# Nanobody variants against a Woesearchaeota thioredoxin-like protein

A loop methionine, just ahead of a C-P-N-C motif, was the most distinctive residue of the site on this target, a thioredoxin-like fold domain-containing protein from Candidatus Woesearchaeota. All structures and binding changes described here were computed, and none was measured experimentally.

Target sequence: MIKSYKLFFTPMCPNCPSVKEFMKTQGMEGKEIDATSDEGIEEARKYEVMSVPTVLFFDEKGELIGRANNIEEVKRLIENKSLADVGKA

Starting nanobody: QVQLQESGGGLVQPGGSLRLSCAASGFIFSNDYMSWVRQAPGEGREWVSTINGDGSTTYYADSVKGRFTIARDNVKNTLYLLMDSLKSDDTAVYYCARIGPKTFLIDYWGQGTQVTVSS

In silico complex, binder last:
Amino acid sequence: MIKSYKLFFTPMCPNCPSVKEFMKTQGMEGKEIDATSDEGIEEARKYEVMSVPTVLFFDEKGELIGRANNIEEVKRLIENKSLADVGKA
Amino acid sequence: QVQLQESGGGLVQPGGSLRLSCAASGFIFSNDYMSWVRQAPGEGREWVSTINGDGSTTYYADSVKGRFTIARDNVKNTLYLLMDSLKSDDTAVYYCARIGPKTFLIDYWGQGTQVTVSS
């Protein structure tokens, strides 16, 4: 079950605003991480984030359970985790 | 190898102007977004401005809008930052940076050029 997310972005990223807006509609706890900052660069390295946008999804134990690199992958991952919860793959 | 070399920094009085240059080599310059990032003493790096490959779209941090202009010359493979109305807060090392074409992350940095705004 998805508990939280981390969204990696940069100010000049053309595809990042749509992902930011979509994640805001999900009512999910999360953080937006600016990968031009020192803290964001370090966090991106920790999770091997290689591009933006990237959304990382975490469970209630804080384990990484999903990774998506565009709005379509984000939507599918959220839908798939919901379907997996009801016993469908 | 990708190389980025900044120049044009110096000491300037408040209200003054400077033009920074960044000579680029080792890649197809006109294909890539380029950025300026600065680091003030004792602080983390702060994004300043970005320009797309053909120069048609520019982005600015709120702290520099209306005072700084990013530009590029794709014939000379050179990135510029025109800084007007300089303030003491603009004192920093200014870095030229390349944005990876598929990643939209900074993938190469220059060595930096010092800008000092002081009376």

Numbering is sequential along each chain and follows no antibody scheme. In the starting model, binder residues W47, T50 and Y59 gathered around that methionine, target M12. In the binder's CDR3, F104 lay against target C13 and P14, while T103 and L105 met the target loop from M50 to V52. Framework R45 formed a salt bridge with target D38. Each design made a substitution in the incumbent, meaning the best binder so far, and was compared with it.

1. K102->N left predicted binding about the same, and the starting design remained the incumbent. Lysine and asparagine alike only grazed target S51 from this CDR3 position, which suggested that the lysine's charge and length contributed little.

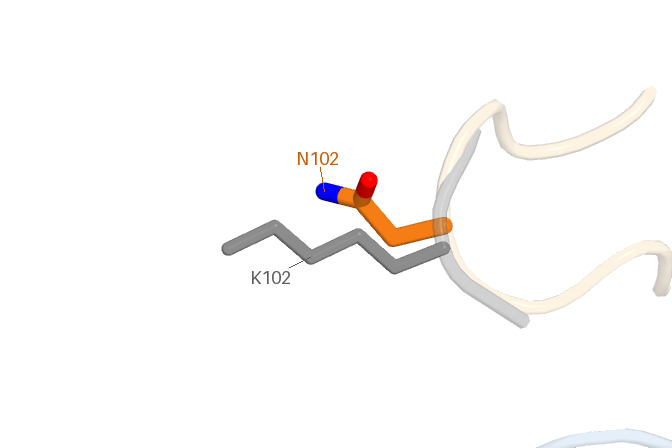
K102->N, with the old side chain in gray and the new in orange; target residues, blue in close-ups, were too distant to draw here. Throughout, dashed lines are the polar contacts of just the one model drawn; only those that persist from model to model count as bonds in the text.

2. F104->S was predicted to bind worse. The CDR3 phenylalanine had rested against target C13 and P14 and made a backbone hydrogen bond to target T10. With serine, the nanobody could not be placed reliably, so the new contacts were unknown. A small polar side chain was probably a poor cover for this nonpolar patch.

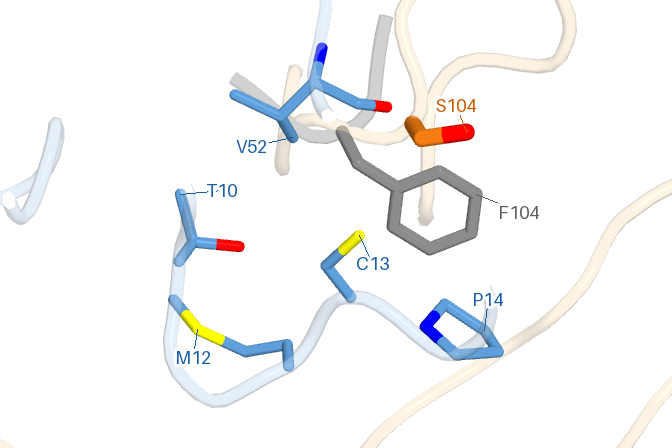
F104->S beside target T10, M12, C13, P14 and V52.

3. With I99->V, the nanobody was predicted to bind far better, and this design became the incumbent. Isoleucine at this CDR3 position had only brushed target M12, whereas valine settled against it, and binder W47 gave up its own contact with the methionine. Valine is one carbon smaller but still branched and nonpolar, so it may have let the methionine sit closer to CDR3.

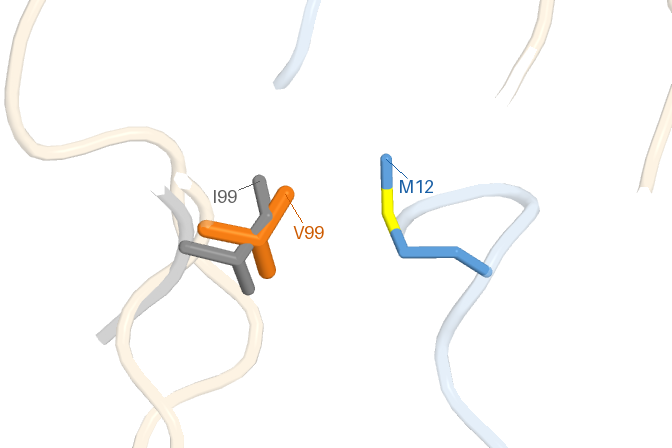
I99->V beside target M12.

4. Y59->I was predicted to bind better and was carried forward with V99. Both the old and the new CDR2 side chain leaned on target M12, so the contacts alone did not explain the gain. A compact aliphatic group may have fitted the flexible methionine more comfortably than the broad phenol ring did.

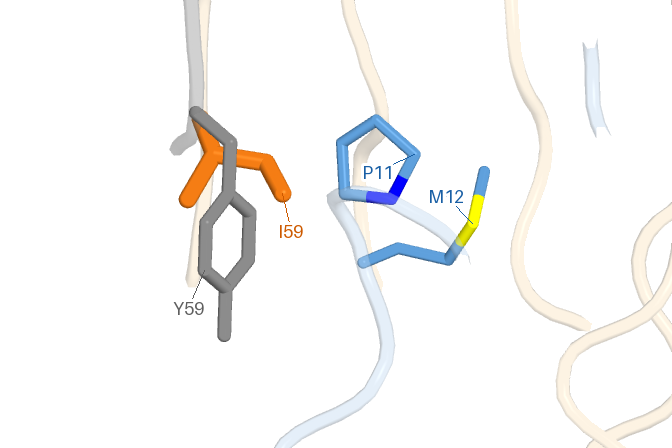
Y59->I with target P11 and M12.

5. The F104->L design was predicted to bind far worse. In the incumbent, the ring reached target M12 as well as C13 and P14. Leucine kept the latter contacts and the backbone hydrogen bond to target T10, but lost the methionine. New packing elsewhere, of binder R45 against target D38 and binder W109 against target I41, did not compensate. Hydrophobicity without the ring's breadth appeared insufficient.

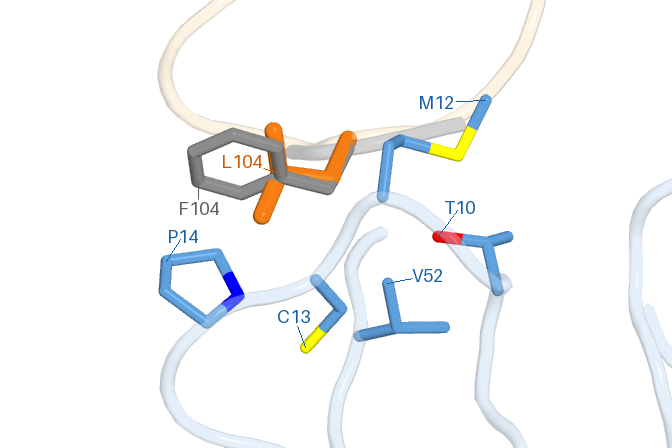
F104->L among target T10, M12, C13, P14 and V52.

6. T103->D made predicted binding much worse. Like threonine, aspartate at this CDR3 position touched target S51 and shared a main-chain hydrogen bond with target V52, so no lost contact accounted for the result. One possible cost was that of partly shielding a charged group from water with no positive partner to balance it.

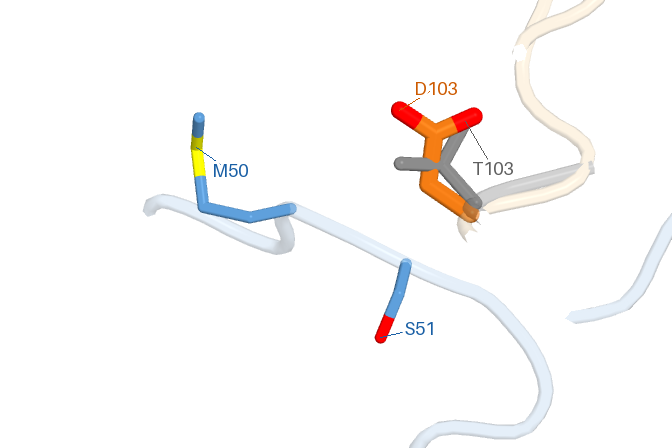
T103->D next to target M50 and S51.

7. F104->G was predicted to bind far worse, and the model gave no dependable arrangement of the complex. Glycine removed the whole side chain that had covered target M12, C13 and P14. It may also have loosened the CDR3 backbone, which had supplied the hydrogen bond to target T10.

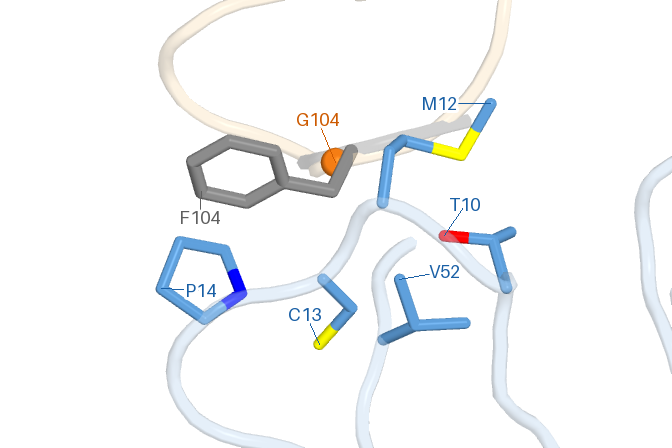
F104->G with target T10, M12, C13, P14 and V52.

8. After S35->G in CDR1, the nanobody was predicted to bind worse. Serine had made marginal contact with target M12, and glycine made no lasting contact with the target. Binder R45 and W109 gained packing against target D38 and I41 respectively, without offsetting the loss. The serine may have mattered more for supporting nearby binder residues than for touching the target.

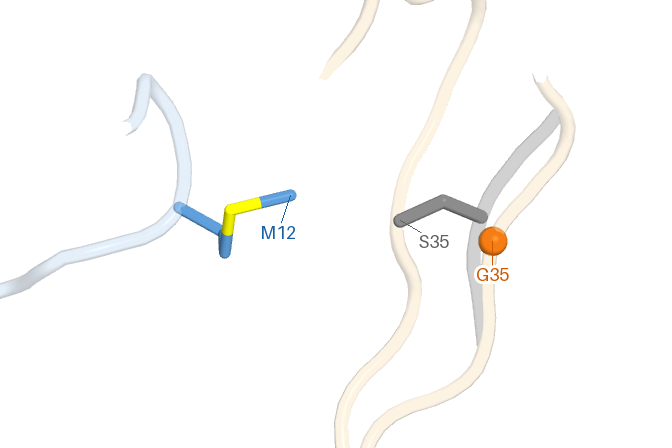
S35->G near target M12.

9. L105->F gave a design predicted to bind far worse. The CDR3 leucine had nestled against target M50, S51 and V52. Phenylalanine kept those neighbours and added target A35, A44 and V49, while binder I106 picked up target M12. Touching more of the target was therefore no guarantee of a better fit, and the rigid ring may have wedged the loop out of its preferred position.

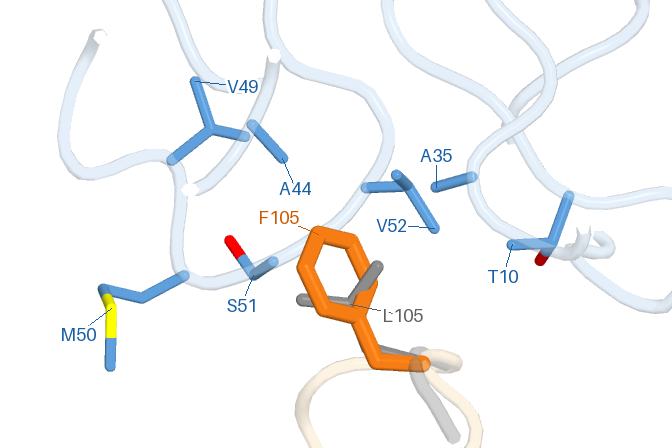
L105->F among target T10, A35, A44 and V49 to V52.

10. With T50->I in CDR2, predicted binding was far worse. Threonine had sat against target M12, but the isoleucine variant yielded no trustworthy placement from which to read contacts. Extra bulk or the loss of the hydroxyl could have been responsible, and this substitution did not separate the two.

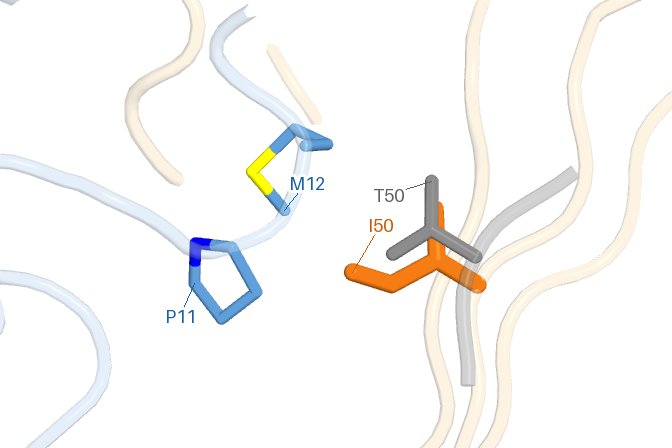
T50->I beside target P11 and M12.

11. T103->I was predicted to bind much worse. The contact with target S51 and the main-chain hydrogen bond to target V52 both persisted, leaving no visible cause. Isoleucine is branched like threonine, and aspartate is polar, yet neither replaced it well. The position may have needed a small, uncharged side chain bearing a hydroxyl.

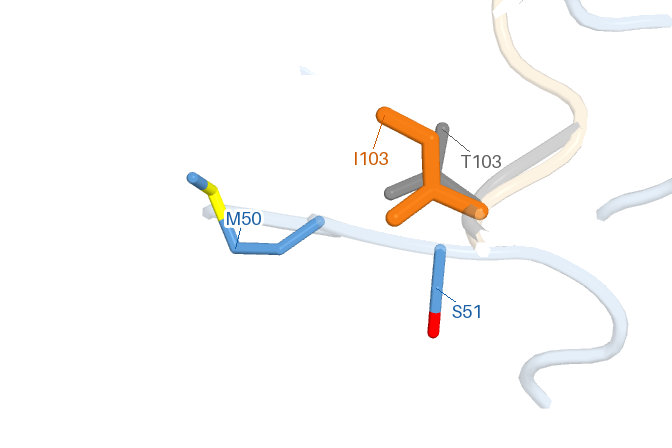
T103->I alongside target M50 and S51.

12. The D32->Y design was predicted to bind better and became the incumbent, retaining I59 and V99. Neither residue at this CDR1 position held a stable contact with the target, although binder R45 gained packing against target D38. That packing had also appeared in poorer designs, so it was a weak explanation. The benefit was presumably indirect, perhaps through loop shape or the removal of a negative charge.

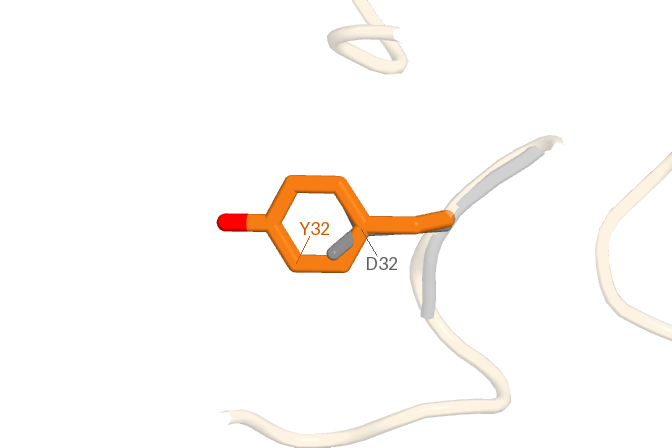
D32->Y, with no target residue near enough to be drawn.

13. V99->M made predicted binding far worse. Methionine still lay against target M12, as valine had, so the difference did not show in the contacts. Valine had now outranked both isoleucine and methionine, which suggested a tight space best filled by a short nonpolar side chain.

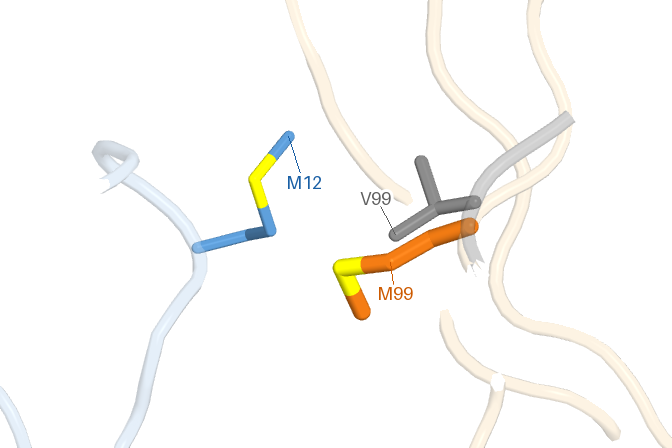
V99->M next to target M12.

14. T103->I, this time in the incumbent carrying Y32, was again predicted to bind far worse. As before, both side chains met target S51, and the main-chain hydrogen bond to target V52 survived. The preference for threonine thus held with either residue at binder position 32, still unexplained by the contacts.

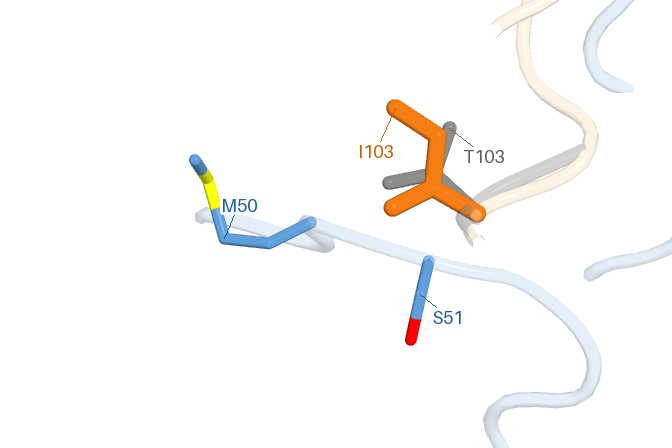
T103->I with target M50 and S51.

15. F104->A was predicted to bind much worse. Alanine preserved the backbone hydrogen bond to target T10 and the contact with target C13, but fell short of target M12 and P14. Binder I106 came into contact with the methionine without making up the difference. The backbone bond was apparently not enough once the ring's broad surface was gone.

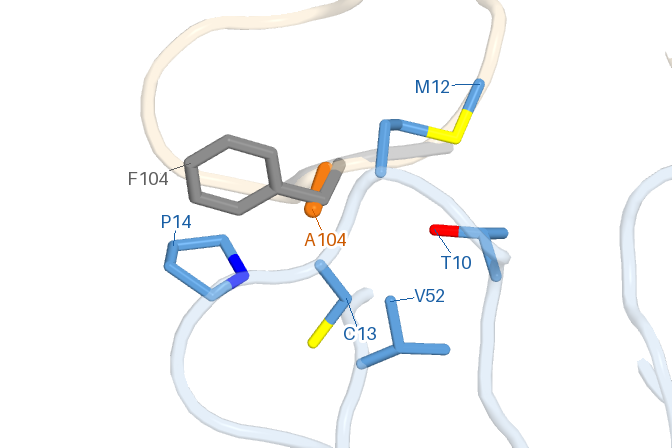
F104->A near target T10, M12, C13, P14 and V52.

16. With S35->Y, the nanobody was predicted to bind far worse. Where serine had only skimmed target M12, tyrosine pressed against target T10 and T36 and hydrogen-bonded to target T10 and the backbone of target P11. Binder Y33 gained contact with target M12, and binder I59 with target P11. However, binder W47 lost target T36 and binder V99 lost target M12. The large ring seemed to have made its own contacts by disturbing more useful ones.

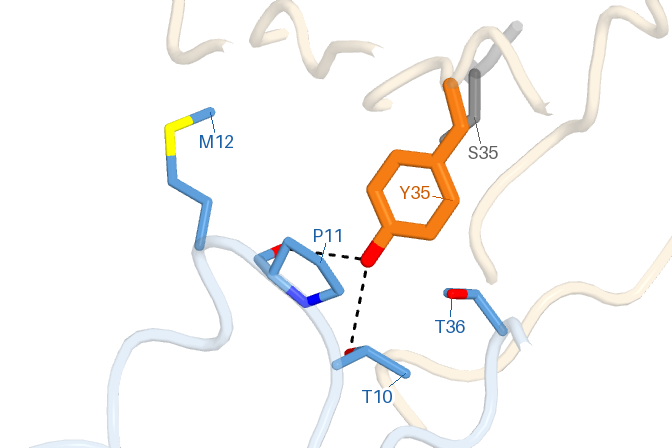
S35->Y among target T10, P11, M12 and T36.

17. For F104->I, predicted binding was far worse. Isoleucine retained target M12 and C13 and the backbone hydrogen bond to target T10, but exchanged target P14 for V52. Leucine had kept the proline and missed the methionine. Together these results suggested that the flat aromatic ring was favored because it spanned both.

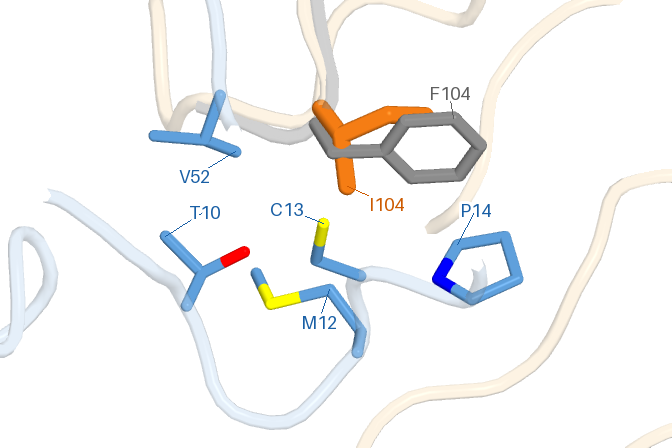
F104->I beside target T10, M12, C13, P14 and V52.

18. S35->V was predicted to bind much worse, leaving the incumbent unchanged. Valine made fuller contact with target M12 than serine had, but binder I59 lost that methionine and binder W47 lost target T36. With glycine and tyrosine also poorer, serine appeared to provide some local support without crowding its neighbours.

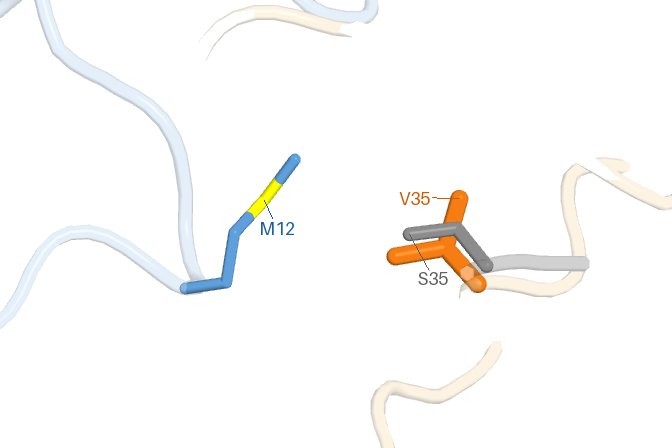
S35->V with target M12.

The best design overall was design 12, which carried D32->Y + Y59->I + I99->V. It was predicted to bind far better than the starting nanobody, and its interface was modelled with confidence.

Final sequence: QVQLQESGGGLVQPGGSLRLSCAASGFIFSNYYMSWVRQAPGEGREWVSTINGDGSTTIYADSVKGRFTIARDNVKNTLYLLMDSLKSDDTAVYYCARVGPKTFLIDYWGQGTQVTVSS

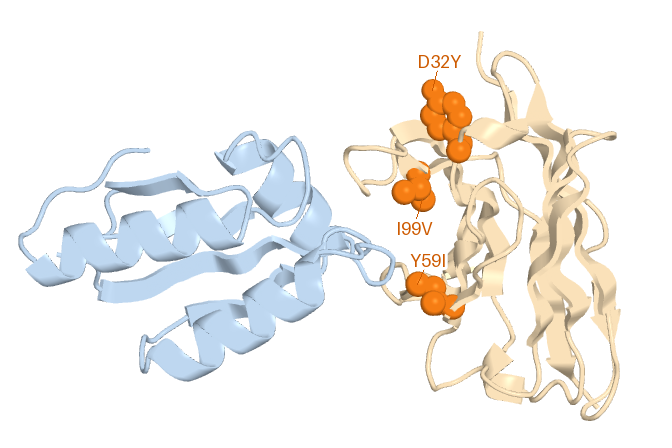
The whole final complex, with the target in pale blue, the binder in pale orange and the side chains from D32->Y + Y59->I + I99->V as orange spheres.

Around target M12, the predictions favored a close fit of modestly sized binder side chains: valine at 99, isoleucine at 59 and threonine at 50, with a small serine at 35 on the edge. Added bulk at 35, 50 or 99 was strongly disfavored, as was, less severely, removing the side chain at 35. Away from direct contact, tyrosine was preferred to aspartate at binder position 32.

In the binder's CDR3, the predictions favored phenylalanine at 104, spanning target M12, C13 and P14 while its backbone bonded to target T10. Along the target loop from M50 to V52, they favored the small, polar threonine at 103 over aspartate or isoleucine, and the aliphatic leucine at 105 over phenylalanine. The interface was completed by binder R45 pairing with target D38, binder W47 lying against target P11 and T36, and binder I106 also meeting target T36, though none of these was varied. The changes to avoid, by these predictions, were shrinking the side chain at 104, crowding the target methionine, and enlarging a residue merely to reach more of the target.